The target is a GNAT family acetyltransferase from Actinomycetaceae. The site is formed by several helices and their neighbouring loops, and includes a glycine-rich loop, a hydrophobic pocket and a number of arginines.

Target sequence: MAIKIVNEASKVVVDGMNRLLPQLSSSATSMSEEDVARFLEQPSTTLFVYTPDDDPDNILGMLTLVVFEIPTGIRAWVEDVVVAEETRGQGAGRQLVDASVEYAHKIGAKTVDLTSRPTREAANRLYRRTGFEQRETNVYRYNC

The starting design is a 63-residue minibinder: EEEFLNAEEAAEKFRRLARAKGYSEKRIEDTIFDYANYLQSGKYDAILKEDKNGLYFELRKKQ

The two are predicted to dock like this:
Amino acid sequence: MAIKIVNEASKVVVDGMNRLLPQLSSSATSMSEEDVARFLEQPSTTLFVYTPDDDPDNILGMLTLVVFEIPTGIRAWVEDVVVAEETRGQGAGRQLVDASVEYAHKIGAKTVDLTSRPTREAANRLYRRTGFEQRETNVYRYNC
Amino acid sequence: EEEFLNAEEAAEKFRRLARAKGYSEKRIEDTIFDYANYLQSGKYDAILKEDKNGLYFELRKKQ
């Protein structure tokens, strides 16, 4: 199994993302190749994918890392982590998270943040084991 | 009869059986993480199985 950064849209990438997106949201609609290209062109986003070594076109997991610089430094956020059933629970999610944190450190981010619902006990256990700390802060949402 | 497990039951049963088979705690929690979205979605029934490659969940989408 290998973790790769995706730099350009392709049929392989579009098809792989579209297989995984419904697991993130039941209301997700398919992305066109143009949609994926626009997503990947953003300087702030990095898409990590998880693939078998013997079938590198078979995207079995993905993670989006959002990296941005503000006056107080470079910040990074983990978003949209999803792993396909076909991985059989072999640690794809942890590998994606570890790769994203390593990348964020390499490019100079001081922290990597994420949000996770309190009820997601398994995810929260893994985040703590990999080095994330729960912060005492509020997350507010404005619905437009 | 085959027992369908809710998310908490599925994770705990996996932990118990995997520990008995000598899985490390890291491997156990890595595995549960990968299944967590499926187990907590309410859209799937989970059945814990084993084959030559080890313990896994078979997921059946609810009708």
């Amino acid at each position: 199994m290998a973790i790769k950064i995706v730099n350009e849209a392709s049929k392989v990438v579009v098809d792989g993302m579209n297989r995984l997106l419904p697991q993130l949201s039941s209301s997700a609609t398919s992305m066109s190749e143009e949609d994926v290209a626009r997503f990947l062109e953003q300087p702030s986003t990095t898409l990590f994918v998880y693939t078998p070594d013997d079938d590198p076109d078979n995207i079995l997991g993905m993670l989006t890392l959002v990296v941005f610089e503000i006056p107080t430094g470079i910040r990074a956020w983990v978003e949209d982590v999803v792993v396909a059933e076909e991985t059989r629970g072999q640690g794809a999610g942890r590998q994606l998270v570890d790769a994203s944190v390593e990348y964020a450190h390499k490019i100079g981010a001081k922290t990597v943040d994420l949000t996770s619902r309190p009820t997601r006990e398994a995810a929260n256990r893994l985040y703590r084991r990999t080095g994330f700390e729960q912060r005492e802060t509020n997350v507010y949402r404005y619905n437009c | 009869e085959e027992e369908f497990l809710n998310a908490e039951e599925a994770a705990e049963k996996f932990r118990r059986l995997a520990r008995a088979k000598g899985y490390s705690e890291k491997r156990i929690e890595d595995t549960i993480f990968d299944y967590a979205n499926y187990l907590q979605s309410g859209k799937y029934d989970a059945i814990l199985k084993e084959d030559k490659n080890g313990l896994y969940f078979e997921l059946r989408k609810k009708q």

All structures and reported effects come from a computational model's assessment of the interface, not from measurement. The binder meets the site mainly through its second helix, with further contacts from a loop and its second strand. Each variant changes the binder and is compared with its parent, the best design up to that point.

## Variant 1: K43R

K43R replaces a binder loop lysine that only grazes target Ser26. The variant ranks lower than the parent. It cannot be placed reliably on the target, so the cost of this conservative change is unexplained.

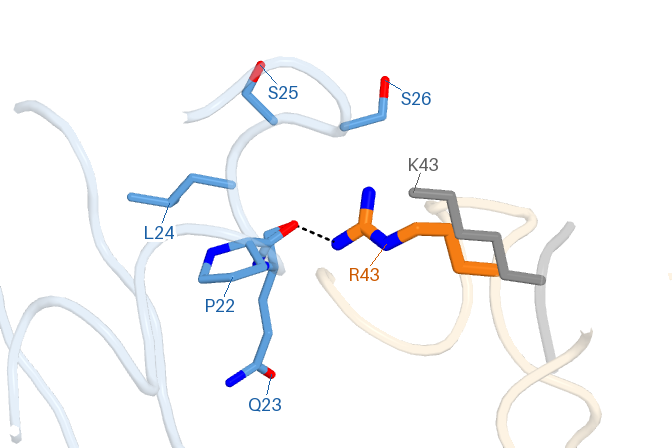
K43R near target Pro22 to Ser26, with the old side chain in gray, the new one in orange and target residues in blue. In every panel, a dashed line is a polar contact in that particular model; a bond that most other predictions lack is treated as absent in the text.

## Variant 2: F33I

F33I changes a second-helix residue that sits in the pocket formed by target Val81, Gly93, Ala123, Leu126 and Tyr127. The change is predicted to diminish binding. No dependable pose emerges, but the shorter, branched isoleucine probably leaves part of the pocket empty.

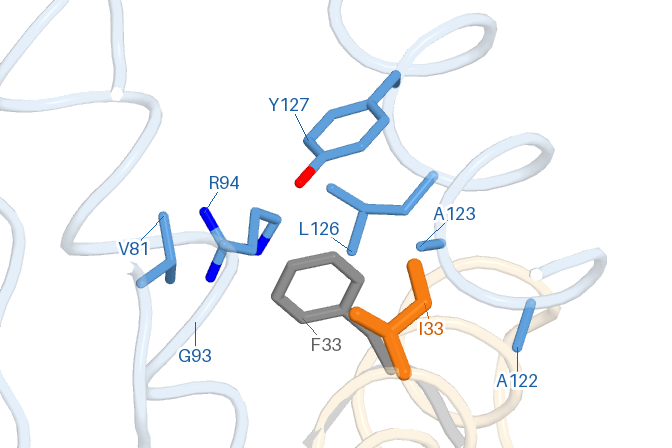
F33I laid onto the parent's pose, among target Val81, Gly93, Leu126 and Tyr127.

## Variant 3: Y38K

Y38K replaces a second-helix tyrosine that lies against target Gln23, Ala84 and Glu85 and hydrogen-bonds to Gln23 and the backbone of Val83 and Glu85. This variant is predicted to bind worse. Its placement is uncertain; any attraction between lysine and Glu85 apparently fails to make up for the ring and its hydroxyl.

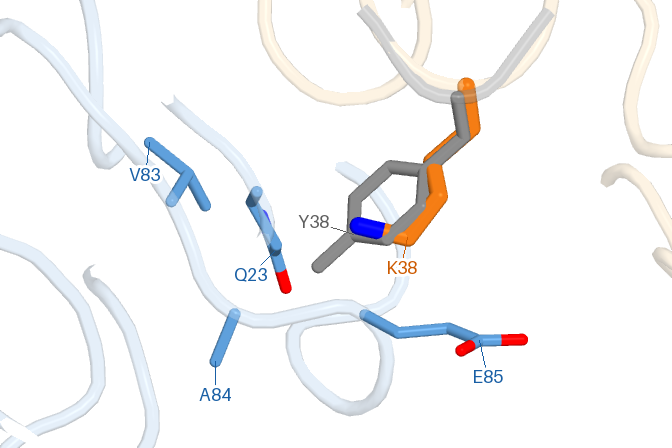
Y38K beside target Gln23, Val83, Ala84 and Glu85.

## Variant 4: D34N + Q40K

D34N + Q40K alters two second-helix residues. Binder Asp34 hydrogen-bonds to the backbone of target Gly91, Ala92 and Gly93, while binder Gln40 bonds to the backbone of target Thr119 and touches Arg120. The pair ranks lower and yields no reliable pose. Either the lost negative charge or a lysine near Arg120 could be responsible.

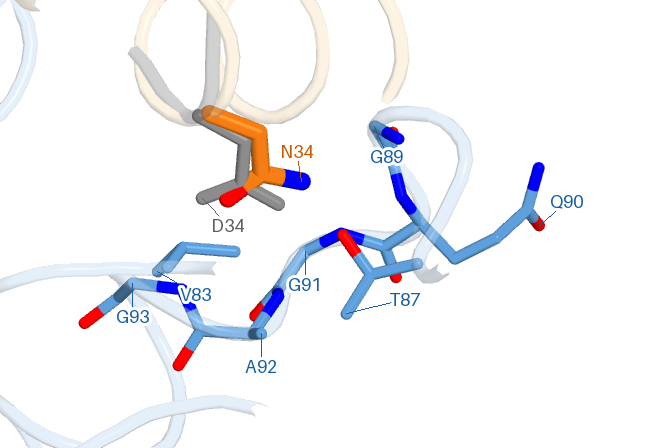
D34N laid onto the parent's pose, near target Val83 and Gly89 to Gly93.

## Variant 5: D34E

D34E lengthens the same aspartate, which nestles where the target's glycine-rich loop enters a helix. Binding is predicted to be weaker. The model settles on no clear arrangement, but charge alone seems insufficient: an extra methylene may carry the carboxylate past the backbone amides.

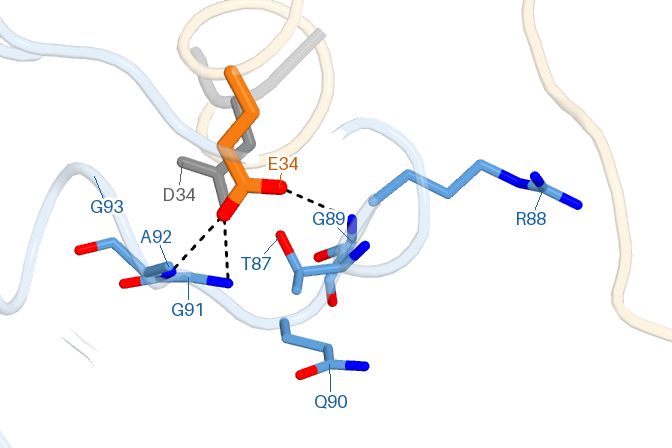
D34E beside target Thr87 to Gly93.

## Variant 6: A36D + K43R

A36D + K43R combines a change at the binder's second-helix Ala36, which brushes target Ala122, with the earlier loop change near target Ser26. The variant ranks higher and becomes the parent.

Binder Asp36 forms a salt bridge with target Arg120, and binder Arg43 rests on target Ser26 and hydrogen-bonds to the backbone of target Pro22. The backbone of binder Leu59 gains a bond to target Glu85, while binder Gln40 loses its bond to target Thr119. Since K43R alone ranks lower, Asp36 likely makes the difference, though it is never tested with lysine at 43 and no other change.

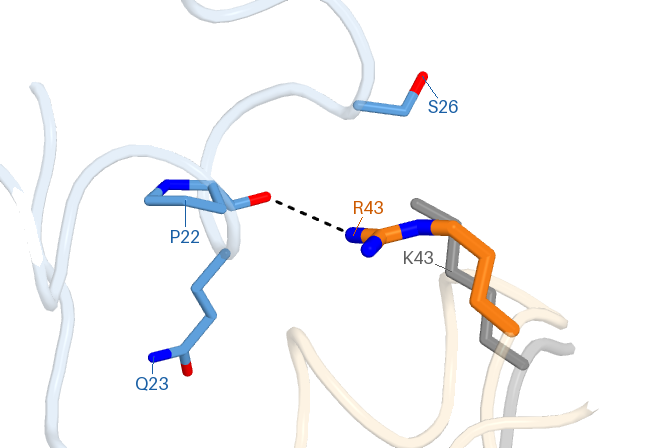
K43R beside target Pro22, Gln23 and Ser26.

## Variant 7: D34Y

D34Y replaces the second-helix aspartate that now hydrogen-bonds to the backbone of target Gln90, Gly91, Ala92 and Gly93. The variant is predicted to bind far more weakly. No trustworthy pose results; a bulky, neutral ring probably neither fits this tight turn nor satisfies its amides.

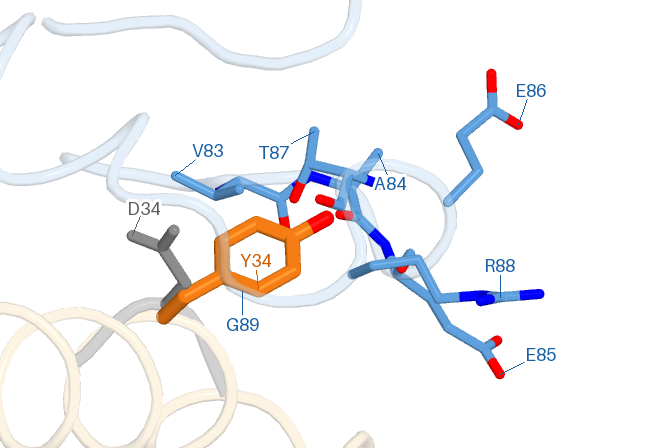
D34Y laid onto the parent's pose, near target Val83 to Gly89.

## Variant 8: E29L + R43K

E29L + R43K removes a second-helix glutamate that forms a salt bridge with target Arg125 and touches Arg129, and reverts the arginine bonded to target Pro22. Together the changes are predicted to diminish binding. Binder Leu29 lies against target Ala122, Arg125 and Leu126, and binder Lys43 keeps only the contact with target Ser26. Losing the salt bridge, the backbone hydrogen bond or both may explain the drop.

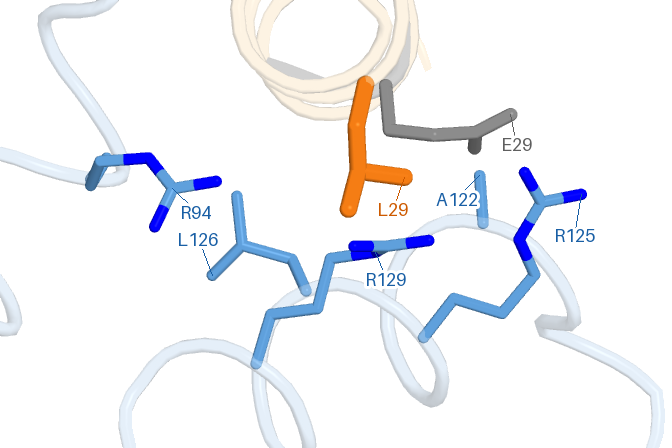
E29L among target Ala122, Arg125, Leu126 and Arg129.

## Variant 9: K26E

K26E reverses the charge of a second-helix lysine that sits close to the likewise positive target Arg94. The change is predicted to boost binding and is carried forward. Binder Glu26 touches target Arg129, and binder Glu29 gains contact with target Ala122. Relief of repulsion in this arginine-rich patch is the likely reason.

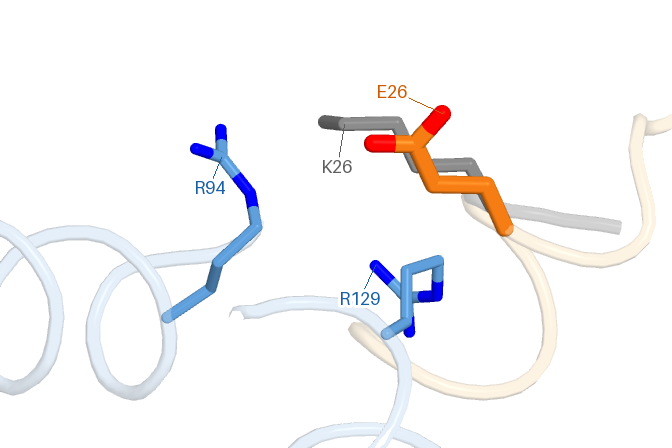
K26E near target Arg94 and Arg129.

## Variant 10: Y56W

Y56W enlarges a second-strand ring that rests against target Arg88. The ranking is essentially unchanged, and the parent is retained. Tryptophan makes the same contact, suggesting that either aromatic face can support the arginine.

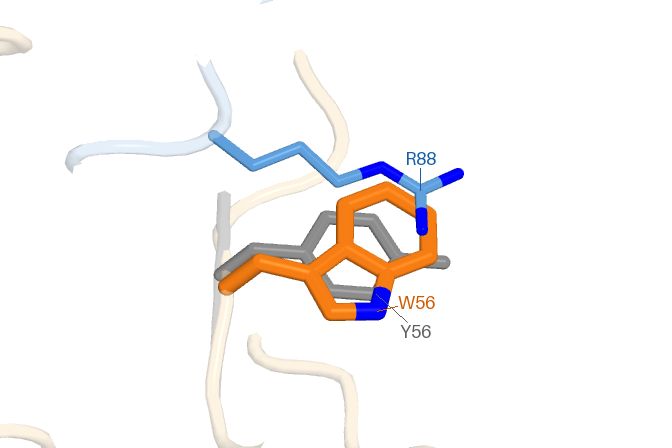
Y56W beside target Arg88.

## Variant 11: L59Y

L59Y changes a second-strand leucine that touches target Glu85 and hydrogen-bonds to it through the binder backbone. The variant ranks far lower. Tyrosine keeps both interactions, but contacts shift elsewhere: binder Asp30 and Asn37 gain some, while binder Glu26, Glu29 and Asp34 lose those with target Arg129, Ala122 and Gln90, respectively. The larger ring may disturb the seating of the helix, although the contacts do not clearly explain so large a loss.

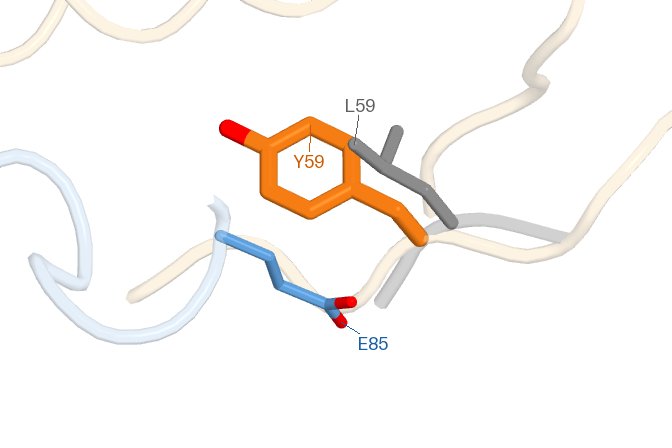
L59Y beside target Glu85.

## Variant 12: Y38I + L59I

Y38I + L59I changes two residues that contact target Glu85, of which the tyrosine also bonds to target Gln23. Predicted binding is about the same, so the parent stays. Binder Ile38 still touches Gln23 but makes no hydrogen bonds, while binder Ile59 keeps the leucine's contacts. The changes may each be neutral or may offset one another.

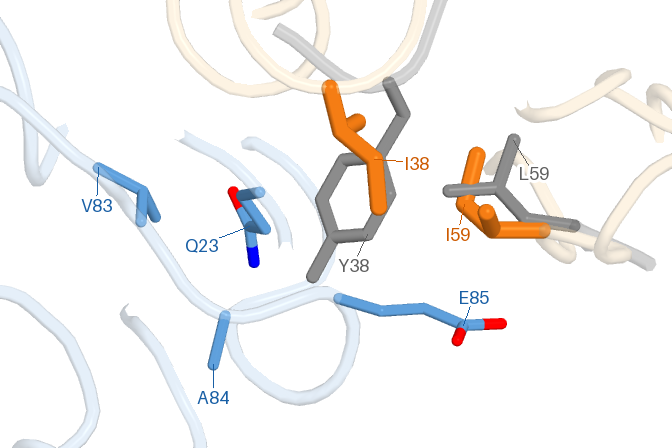
Y38I + L59I near target Gln23, Val83, Ala84 and Glu85.

## Variant 13: D30R + T31I

D30R + T31I replaces a second-helix aspartate that forms salt bridges with target Arg94 and Arg129, and a threonine bonded to the backbone of target Gly89. The variant is predicted to bind much worse. It adopts a different pose, with binder Arg30 grazing target Leu40 and binder Ile31 against target Asn7. Charge repulsion, the lost hydrogen bond or both could displace it.

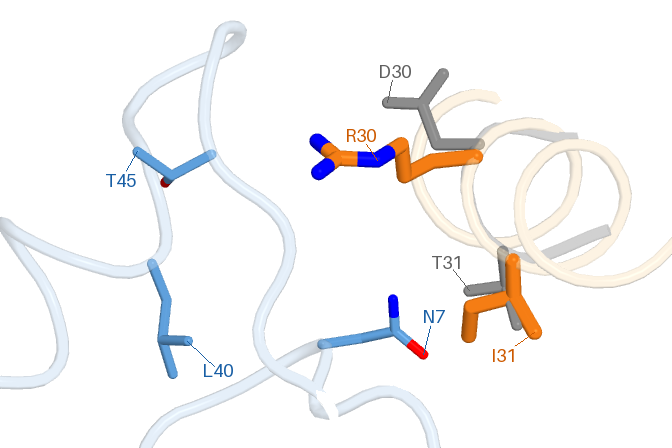
D30R + T31I near target Asn7, Leu40 and Thr45, with the parent laid onto the new pose.

## Variant 14: F33L

F33L puts leucine in place of the phenylalanine in the target's hydrophobic pocket. The result ranks far below the parent. Leucine touches target Gly93, Ala122, Ala123 and Leu126 but misses Val81 and Tyr127, and binder Glu29 and Arg43 lose their links to target Ala122 and Pro22, respectively. The pocket appears to need the ring's reach as well as its hydrophobicity.

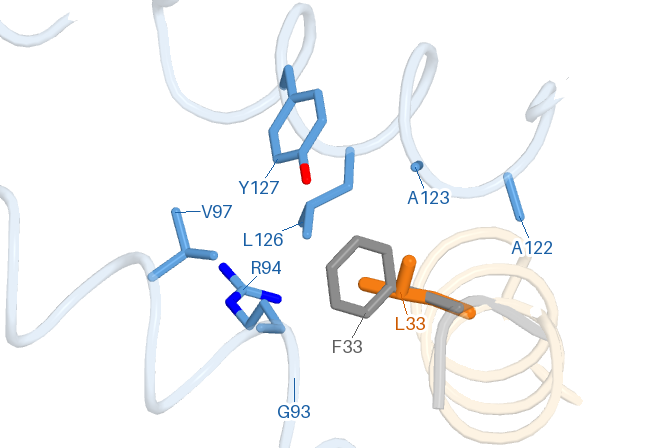
F33L among target Gly93, Ala122, Ala123, Leu126 and Tyr127.

## Variant 15: Y56S

Y56S exchanges the ring against target Arg88 for a small polar side chain. This is predicted to diminish binding sharply, and the pose becomes uncertain. Given that tryptophan is tolerated, a broad aromatic surface probably matters more than a hydroxyl.

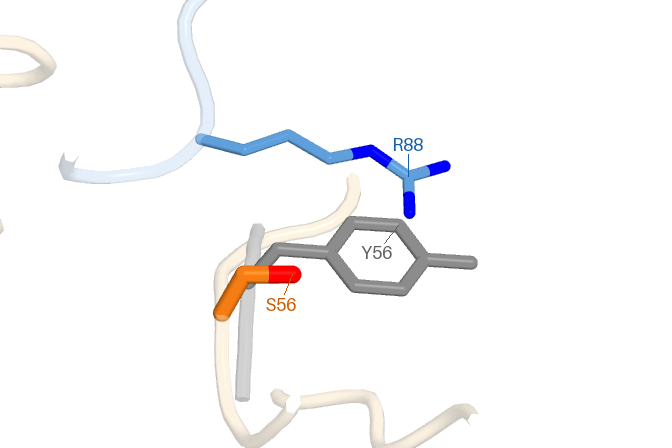
Y56S beside target Arg88.

## Variant 16: F33R

F33R substitutes arginine for the ring that reaches target Val81 and Tyr127. Far weaker binding is predicted. The binder has no convincing placement, plausibly because a positive charge is costly to bury in a nonpolar pocket bordered by arginines.

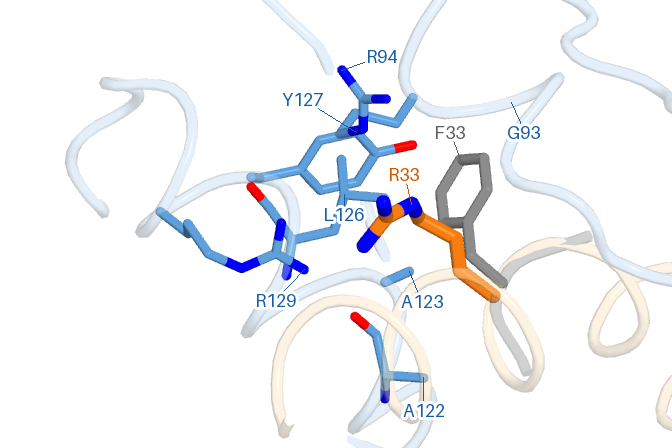
F33R laid onto the parent's pose, near target Arg94, Leu126, Tyr127 and Arg129.

## Variant 17: D34N

D34N, now alone, neutralizes the aspartate bonded to the target backbone from Gln90 to Gly93. The variant ranks much lower and lacks a reliable pose. Asparagine is nearly the same size, so the loop seems to require a precisely placed carboxylate, which can accept hydrogen bonds from the amides and complement the positive end of the helix dipole.

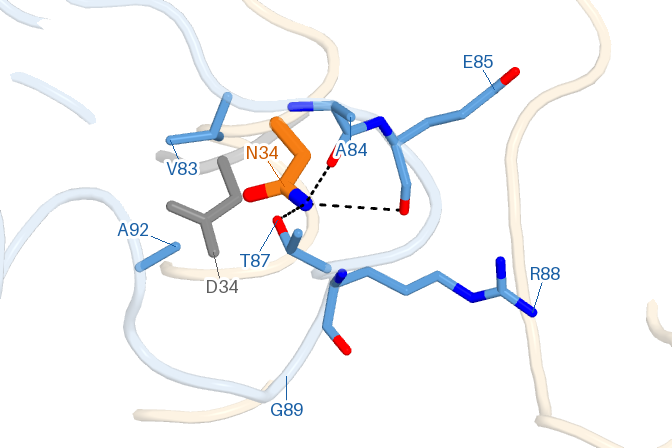
D34N near target Val83, Arg88, Gly89 and Ala92.

## Variant 18: L59I

L59I, now alone, alters the branching of the leucine against target Glu85. The variant is predicted to bind more tightly and becomes the parent. Local contacts are unchanged and do not explain the gain. Elsewhere, binder Asn37 and Arg43 gain hydrogen bonds to target Gln23, while binder Asp36 loses its salt bridge and binder Tyr38 its bond to Glu85, suggesting a subtle reseating. By comparison, Y38I probably cancels this benefit in variant 12.

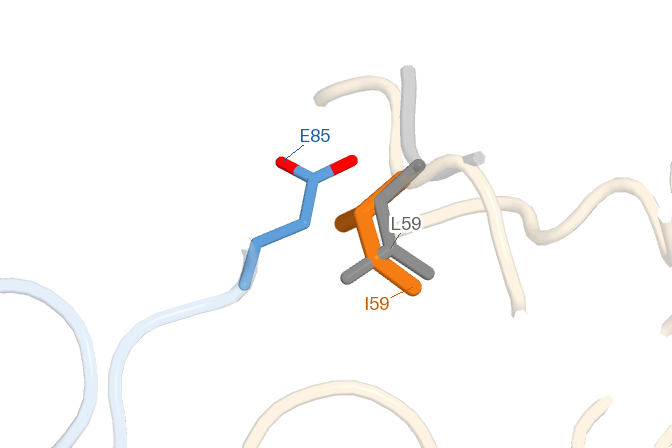
L59I beside target Glu85.

## What the predictions favor

The best design is variant 18, which carries K26E + A36D + K43R + L59I, ranks far above the start and has a confidently predicted interface.

Its sequence is: EEEFLNAEEAAEKFRRLARAKGYSEERIEDTIFDYDNYLQSGRYDAILKEDKNGLYFEIRKKQ

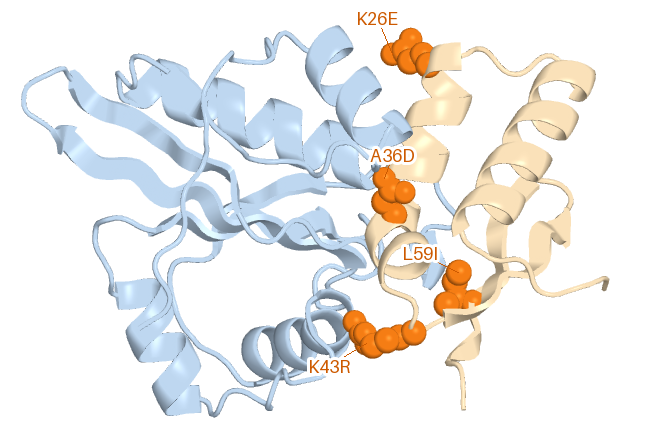
The final complex, with the target in pale blue, the binder in pale orange and side chains that differ from the start as orange spheres.

The predictions favor a binder helix anchored by Phe33 in the hydrophobic pocket and Asp34 against the backbone of the glycine-rich loop. Every replacement tried at either position ranks lower, even close analogues. Around these anchors they favor acidic side chains at binder positions 26, 29, 30 and 36, facing the target's arginines, although the evidence for the last three comes from paired changes and the Asp36 salt bridge does not persist.

At the binder's periphery, the preferred residues are an aromatic at 56 against target Arg88, tyrosine at 38 between target Gln23 and Glu85, and isoleucine at 59. Binder Thr31 and Arg43 add hydrogen bonds to the target backbone, though neither is shown to help alone. The predictions argue against positive charge facing the arginine patch, lysine at 38, serine at 56, tyrosine at 59, and changes to the size or charge of either anchor.